# A nanobody against a Bacillales phage tail assembly protein

The surface that this nanobody covered on its target, a phage tail assembly protein from Bacillales, was built from helices and the loops beside them. It mixed nonpolar side chains, including several methionines, with acidic residues, and it extended to the asparagines at the end of the sequence, which may represent a single domain of the protein.

Target sequence: MPALQKEATATTNDGLVITFKKPYPFEGKEYTEVNLSQLEQLSGEDMIETDRIFQSEGNFAPVPEMTFAYACILAARASDKPIEFFKGLPLKESVKLKNMVMGFLNN

Starting nanobody sequence: QLQLVESGGGLVQAGGSMRLSCAASGTFPLLLVGWHRQAPGKQRELVAKIVMSFILYDDSVKGRFTISRDNTKNTVYLQMNSLKVEDTAVYYCAAVIFLNGFELYWGQGTQVTVSS

In silico complex, binder last:
């Protein structure tokens, strides 16, 4: 059945890797995936800095961890990609990113 | 539906202590949990949260407040010591659960008043 859940099935094979449906062009290169496995290596200092960056960008939310903006900041810290990489993702991939980060932080 | 019910608030003299409790009415595990407060004329602000294995405190309460949880009772606590008049606020419990996705729930709030 095509009721494939929105968790992007990437969790079945690659853990914290998002595989793109179409090549994603960014700064002169094309990407077919992004690896966020470094989320598991982040520390409390990364969480403090993520909160600081969230505020410095003018974002406001009582629980930042539930927002896409927070997911982008944390993903940048867990990869070799800048935040613009994540903010520019197509909507379907952006939803995958948000859900992956939320699942990681609320697990 | 899940309800979060805060208790333990009231009037206390500066320098005193108070413990807030937040009990969830359901059996769903509480995921991300936290305490927030709103003083008159101010926005609701974070006091403390537990995210995965990490605990984060607002700088204004570090060393004085302790957040904790008891998963067997689905309850979150805030121990407040060395209370100051500026700690006067309505304190709100927040928790995330997973139902049809991740959902954020808030309690009704409990008033804490610190008198000089």
């Amino acid at each position: 059945m095509p009721a494939l859940q929105k968790e992007a099935t990437a969790t079945t094979n690659d853990g914290l890797v998002i595989t793109f449906k179409k090549p994603y062009p960014f700064e002169g290169k094309e990407y077919t995936e992004v690896n966020l496995s470094q989320l598991e290596q982040l520390s409390g200092e990364d969480m403090i800095e993520t909160d600081r960056i969230f505020q410095s960008e003018g974002n406001f939310a009582p629980v930042p961890e539930m927002t896409f903006a927070y997911a982008c900041i944390l993903a940048a810290r867990a990869s070799d990609k800048p935040i613009e990489f994540f903010k520019g993702l197509p909507l379907k991939e952006s939803v995958k990113l948000k859900n992956m980060v939320m699942g990681f932080l609320n697990n | 539906q899940l309800q979060l019910v805060e208790s333990g608030g009231g009037l206390v003299q500066a320098g005193g202590s108070m413990r807030l409790s937040c009990a969830a009415s359901g059996t769903f595990p509480l995921l991300l949990v936290g305490w927030h407060r709103q003083a008159p004329g101010k926005q609701r602000e974070l006091v403390a949260k537990i995210v995965m294995s990490f605990i984060l405190y607002d700088d204004s309460v570090k060393g004085r407040f302790t957040i904790s949880r008891d998963n067997t009772k689905n309850t979150v606590y805030l121990q407040m010591n060395s209370l100051k008049v500026e700690d006067t606020a309505v304190y709100y419990c927040a928790a995330v659960i997973f139902l049809n996705g991740f959902e954020l729930y808030w309690g009704q709030g409990t008033q804490v008043t610190v008198s000089s």

All structures and outcomes described here were computed from models of the binding interface, and none was measured. Each round mutated the best design so far, called the parent, and compared the variant with it.

In the starting model, the nanobody's CDR1 loop met target Glu65 and Asn106. CDR2 lay against the target region from Ser43 to Asp51 and also reached Glu65, Phe104 and Leu105. CDR3 covered target Val63, Met66, Met102, Gly103 and Asn106, while the binder's framework residue Trp106 rested on target Pro62 and Val63.

## Round 1: Met52→Trp/Phe54→Asn

The CDR2 double mutation Met52→Trp/Phe54→Asn was predicted to be strongly deleterious. In the parent, binder Met52 lay against target Phe104 and Leu105, and binder Phe54 covered target Ser43, Gly44 and Met47. The variant could not be placed reliably on the target, so its contacts were unknown. A bulky indole may have been hard to accommodate, or a small amide may have replaced the phenyl ring poorly, but the two effects could not be separated. The starting design remained the parent.

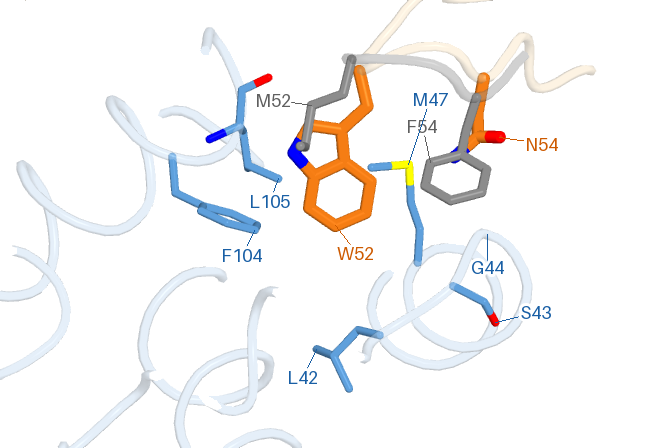
Met52→Trp/Phe54→Asn, with old side chains in gray, new ones in orange, and target residues including Ser43, Gly44, Met47, Phe104 and Leu105 in blue. Only one of the repeated predictions is pictured each time, with dashes for its possible hydrogen bonds; the text goes by what most predictions agree on, which may be fewer bonds.

## Round 2: Leu56→Met

Leu56→Met, also in CDR2, was predicted to be neutral. The leucine had touched target Met47 and Ile48, whereas the methionine kept only Ile48, and binder Lys49 lost its packing against target Glu65. The position seemed to tolerate another nonpolar side chain of similar size, but with nothing gained, leucine was retained.

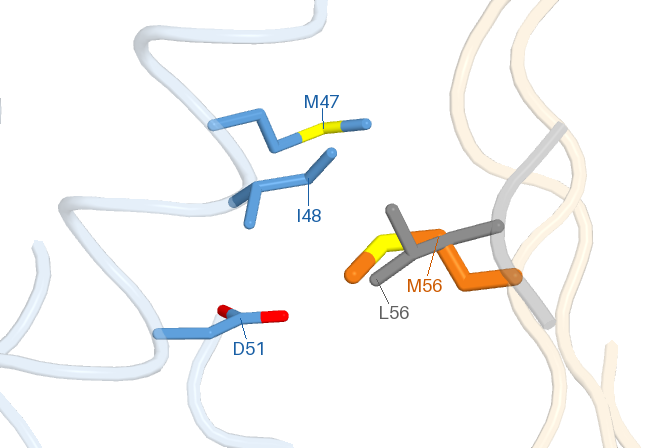
Leu56→Met beside target Met47, Ile48 and Asp51.

## Round 3: Leu32→Ile

The CDR1 mutation Leu32→Ile gave a better predicted binder. Leucine had rested against target Glu65 and made a backbone hydrogen bond to target Asn106. Isoleucine preserved these interactions and added packing against target Leu105 and Asn106. The two residues are isomers, but isoleucine branches closer to the backbone, which probably put its bulk where the end of the target helix could meet it. This variant became the parent.

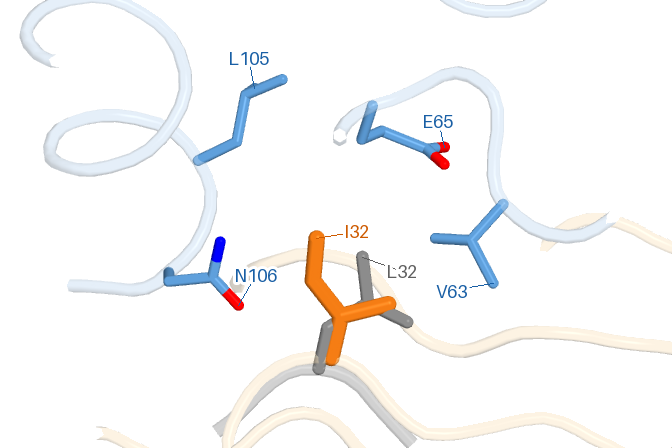
Leu32→Ile among target Val63, Glu65, Leu105 and Asn106.

## Round 4: Met52→Arg

With Met52→Arg in CDR2, the nanobody was predicted to bind much more tightly. Arginine maintained methionine's contacts with target Phe104 and Leu105 and added a hydrogen bond to the backbone of that phenylalanine. Its aliphatic stem can pack much as methionine does, while its guanidinium tip donates hydrogen bonds. That combination plausibly suited the end of a helix, where backbone carbonyls often lack partners. Arg52 was carried forward with Ile32.

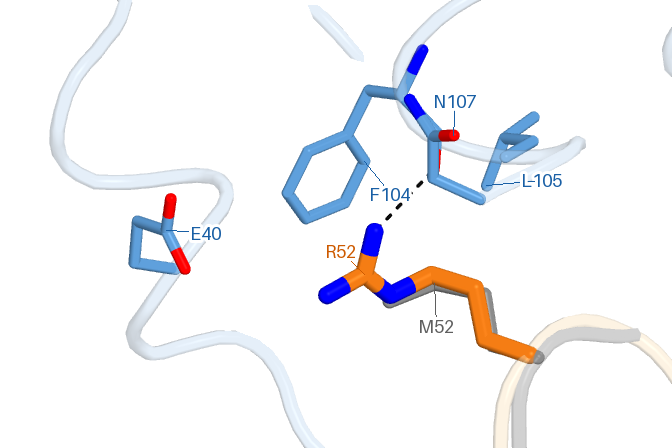
Met52→Arg with target Glu40, Phe104, Leu105 and Asn107.

## Round 5: Arg52→Leu

The Arg52→Leu variant underperformed in silico by a wide margin. Leucine still touched target Leu105, but it lost both the packing and the backbone hydrogen bond at target Phe104. Elsewhere, binder Leu104 replaced binder Phe102 against target Met66. A shorter side chain with no hydrogen-bond donor apparently could do only part of arginine's job, and the parent was kept.

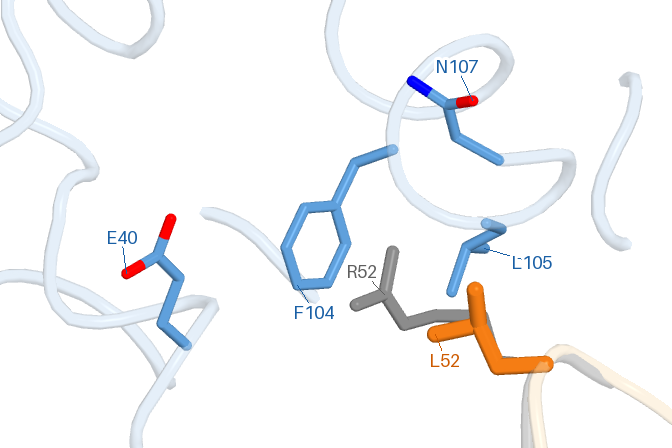
Arg52→Leu near target Glu40, Phe104, Leu105 and Asn107.

## Round 6: Arg52→Phe

Arg52→Phe produced a far poorer predicted binder. The modelling gave no trustworthy arrangement of the complex, leaving nothing to compare with arginine's contacts at target Phe104 and Leu105. Phenylalanine offers ample nonpolar surface but has neither arginine's flexibility nor its polar tip, which suggested that bulk alone was not enough. Arginine stayed.

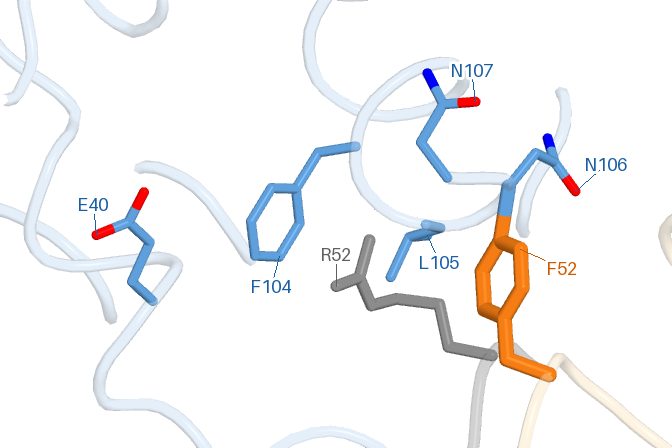
Arg52→Phe with target Glu40 and the stretch from Phe104 to Asn107.

## Round 7: Leu31→Asn/Val96→Ile

Leu31→Asn/Val96→Ile, which changed CDR1 and CDR3 together, was predicted to be beneficial. Binder Asn31 stayed against target Asn106, as leucine had, and added a hydrogen bond to its backbone. Binder Val96 had touched target Met66 and Asn106; the larger isoleucine kept Met66, gave up Asn106, and reached target Val63, Glu65 and Met102.

The surrounding interface also shifted. Binder Leu104 gained contact with target Met66 and binder Trp106 with target Val63, while binder Ile32 lost its backbone hydrogen bond to target Asn106 and binder Phe102 parted from target Met66. The new hydrogen bond, the fuller packing or both could have accounted for the gain, since neither mutation was tried alone. Both entered the parent.

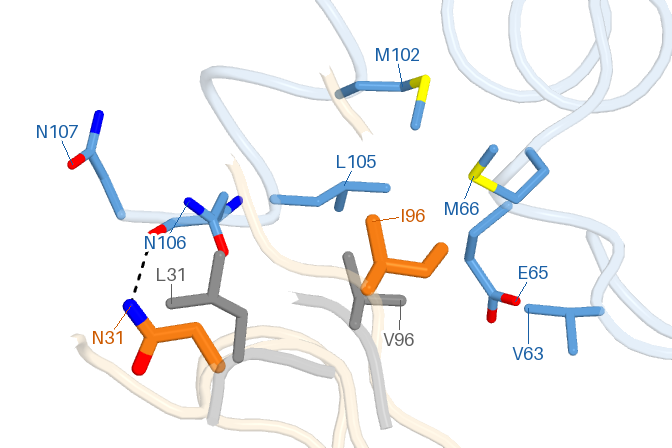
Leu31→Asn/Val96→Ile with target residues including Val63, Glu65, Met66, Met102 and Asn106.

## Round 8: Leu104→Lys

The CDR3 variant Leu104→Lys was predicted to bind much more weakly. In the parent, binder Leu104 sat on a nonpolar patch formed by target Val63 and Met66. No dependable binding pose emerged for the variant. One reasonable inference was that lysine's charged amine would have had to shed water against side chains that could not compensate for the loss. The mutation was dropped.

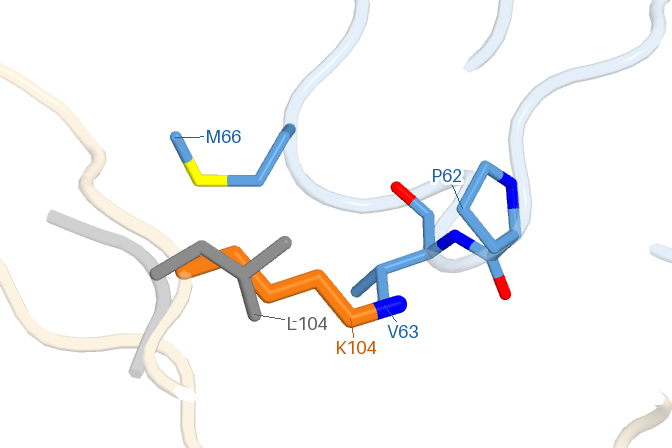
Leu104→Lys, with the variant laid onto the parent's pose, beside target Pro62, Val63 and Met66.

## Round 9: Ser53→Lys

Ser53→Lys performed about as well as the parent in silico. Neither residue made a persistent contact with the target, even though this CDR2 position lay between the interface residues Arg52 and Phe54. Neighbors in a loop can point in quite different directions, and the added length and charge were probably accommodated in solvent. Serine was retained.

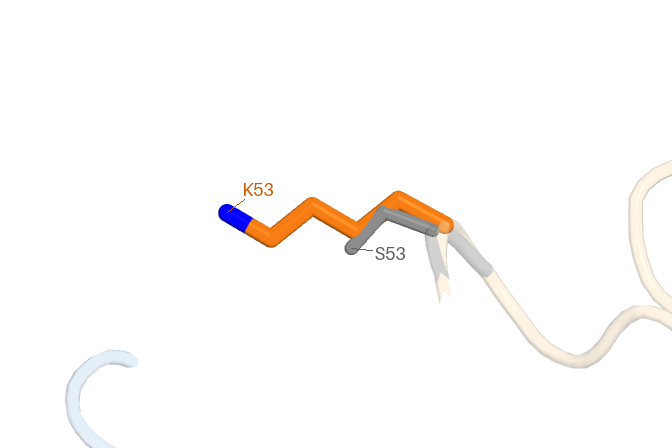
Ser53→Lys, with no target residue close enough to be drawn.

## Round 10: Phe54→Ala

Phe54→Ala yielded a poorer predicted binder. The CDR2 ring had spanned target Ser43, Gly44 and Met47, whereas alanine reached only Met47. Binder Leu56 picked up a contact with target Asp51, which did not make up the difference. Glycine leaves the backbone of a helix exposed, and a flat ring probably covered that spot in a way a methyl group could not. The parent kept Phe54.

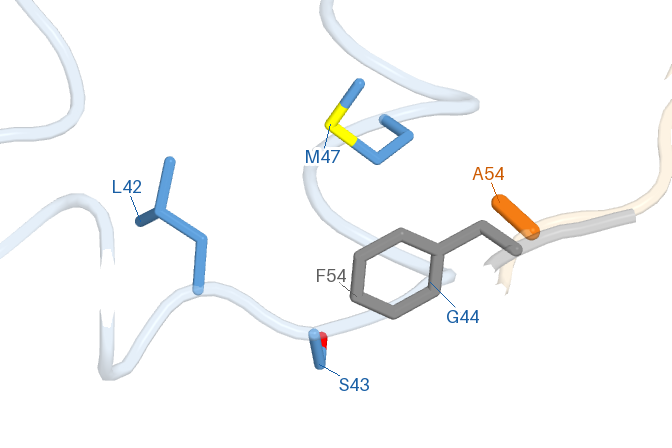
Phe54→Ala beside target Leu42, Ser43, Gly44 and Met47.

## Round 11: Arg52→Ile

Arg52→Ile was predicted to be highly deleterious. In the model of the current parent, binder Arg52 formed a salt bridge with target Glu40, in addition to hydrogen bonding with the backbone of target Phe104 and lying against that residue and Leu105. The isoleucine variant had no reliable placement. A short, branched hydrocarbon can supply neither kind of polar interaction, which may explain the outcome, and it was not adopted.

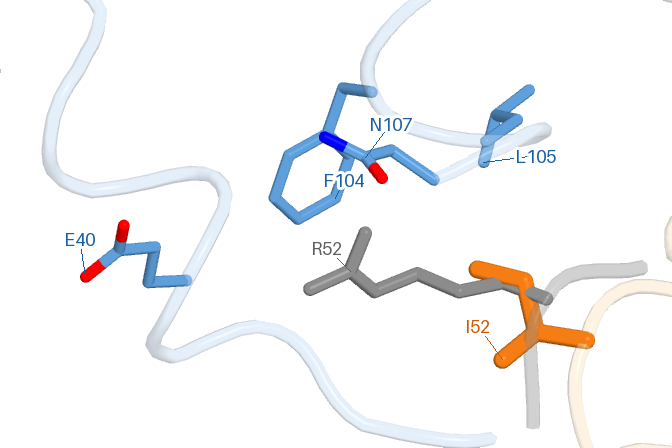
Arg52→Ile with target Glu40, Phe104, Leu105 and Asn107.

## Round 12: Arg52→His

The Arg52→His variant greatly underperformed the parent in silico. Histidine stayed against target Leu105 and found a hydrogen bond to the backbone of target Asn107, but the interactions with target Glu40 and Phe104 disappeared. Histidine is shorter than arginine and mostly uncharged at neutral pH. A hydrogen bond as such therefore seemed insufficient, with reach, charge and the particular partner all likely to matter. The parent was unchanged.

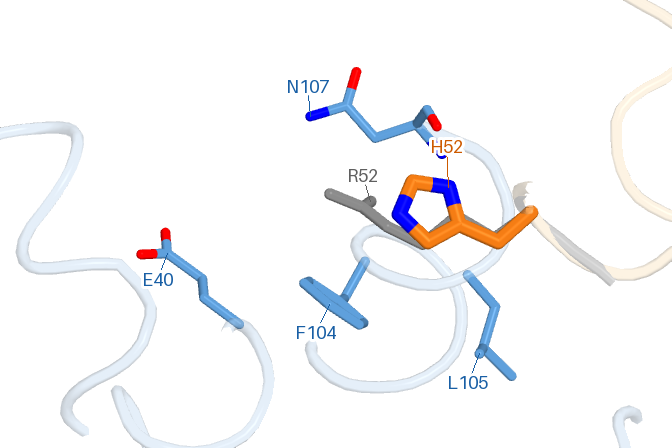
Arg52→His near target Glu40, Phe104, Leu105 and Asn107.

## Round 13: Ile32→Arg

With Ile32→Arg in CDR1, the nanobody was predicted to bind far more weakly. Arginine remained against target Glu65 and formed a salt bridge with it, but gave up isoleucine's packing against target Leu105 and Asn106. Although binder Lys49 gained packing with target Glu65, binder Val51 and Ile96 lost theirs, and Ile96 also lost target Met102.

The new charge pair apparently did not repay the disruption of a closely fitted cluster, perhaps because binder Lys49 already gave that glutamate a positive partner. Ile32 was kept.

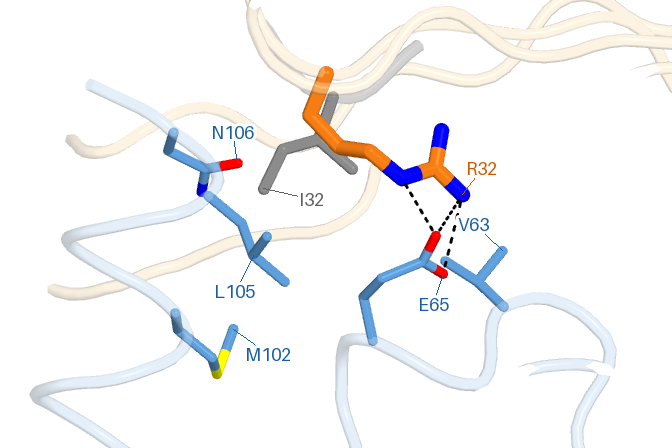
Ile32→Arg among target Val63, Glu65, Met102, Leu105 and Asn106.

## Round 14: Phe102→Arg

The CDR3 mutation Phe102→Arg made a much poorer predicted binder. The phenyl ring had lain across target Met102, Gly103 and Asn106, and arginine held on to Met102 alone. Binder Val51 and Ile96 also lost contact with target Glu65, as did binder Leu104 with target Met66. As at binder position 54, a ring seemed well suited to a helix surface opened up by glycine, and a flexible, charged chain probably covered it less well. Phenylalanine remained.

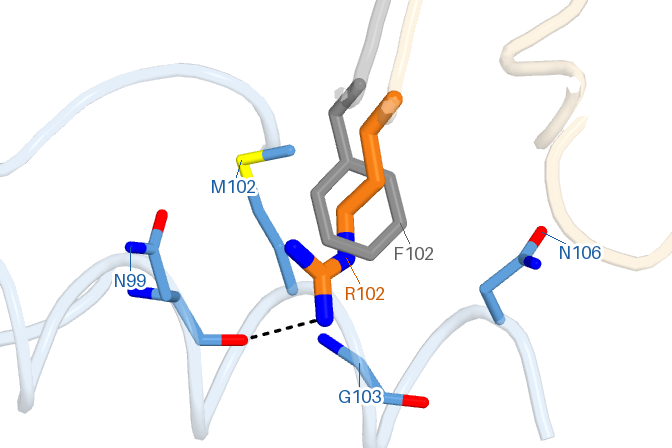
Phe102→Arg beside target Asn99, Met102, Gly103 and Asn106.

## Round 15: Arg52→Leu

Arg52→Leu, now made in the parent carrying Asn31 and Ile96, was again predicted to be strongly deleterious. It removed the side chain that engaged target Glu40, Phe104 and Leu105, and unlike in round 5, the variant could not be positioned with confidence. The predicted preference for arginine thus held in both backgrounds, and the parent stood.

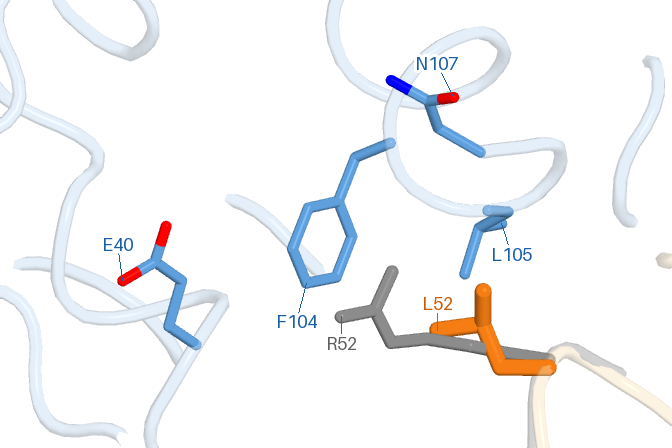
Arg52→Leu with target Glu40, Phe104, Leu105 and Asn107.

## Round 16: Ile32→Ser/Leu104→Val

Ile32→Ser/Leu104→Val, which shortened side chains in CDR1 and CDR3, underperformed severely in silico. Binder Ser32 made a hydrogen bond to target Asn106 but lost isoleucine's packing against target Glu65, Leu105 and Asn106. Binder Val104 still touched target Val63 and Met66.

Elsewhere, binder Lys49 gained packing with target Glu65 and binder Ile96 with target Asn106, while binder Val51 and Ile96 lost target Glu65 and binder Phe54 lost target Met47. The contacts changed more at binder position 32 than at 104, but the effect could not be assigned to either mutation alone. Neither was carried forward.

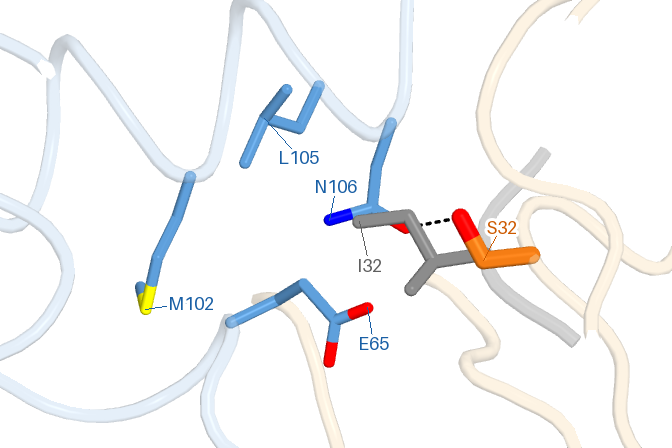
Ile32→Ser with target Glu65, Met102, Leu105 and Asn106.

## The final design and what the predictions favor

The best design overall came from round 7. It carried Leu31→Asn/Leu32→Ile/Met52→Arg/Val96→Ile and was a far better predicted binder than the starting nanobody.

Final nanobody sequence: QLQLVESGGGLVQAGGSMRLSCAASGTFPLNIVGWHRQAPGKQRELVAKIVRSFILYDDSVKGRFTISRDNTKNTVYLQMNSLKVEDTAVYYCAAIIFLNGFELYWGQGTQVTVSS

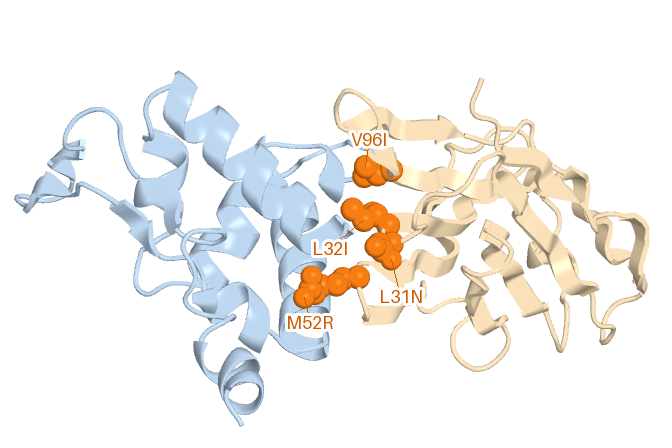
The whole final complex, with the target in pale blue, the binder in pale orange, and the side chains that differ from the start as orange spheres.

Against this target, the predictions favor close nonpolar packing combined with well-placed polar groups. The clearest preference is for arginine at binder position 52, where it can lie along target Phe104 and Leu105, hydrogen bond to the backbone and pair with target Glu40. Isoleucine is favored at binder position 32, against target Glu65, Leu105 and Asn106. Binder Asn31 and Ile96 are favored as a pair, the first bonding to the backbone of target Asn106 and the second filling the space beside target Val63, Glu65, Met66 and Met102.

The models also favor keeping aromatic rings at binder positions 54 and 102, over target Gly44 and Gly103 respectively, and a nonpolar side chain such as leucine at binder position 104. Binder Lys49, which formed salt bridges with target Asp51 and Glu65, belonged to the interface along with binder Val51 and Trp106, but none of these was varied. Binder position 53 tolerated lysine, and position 56 tolerated methionine.

The predictions argue against replacing binder Arg52 with a nonpolar residue or histidine, trimming binder Phe54 to alanine, or putting a positive charge at binder positions 32, 102 or 104. In these models, new polar interactions accompanied a gain when the mutated residue also kept its packing, and a loss when it gave that packing up.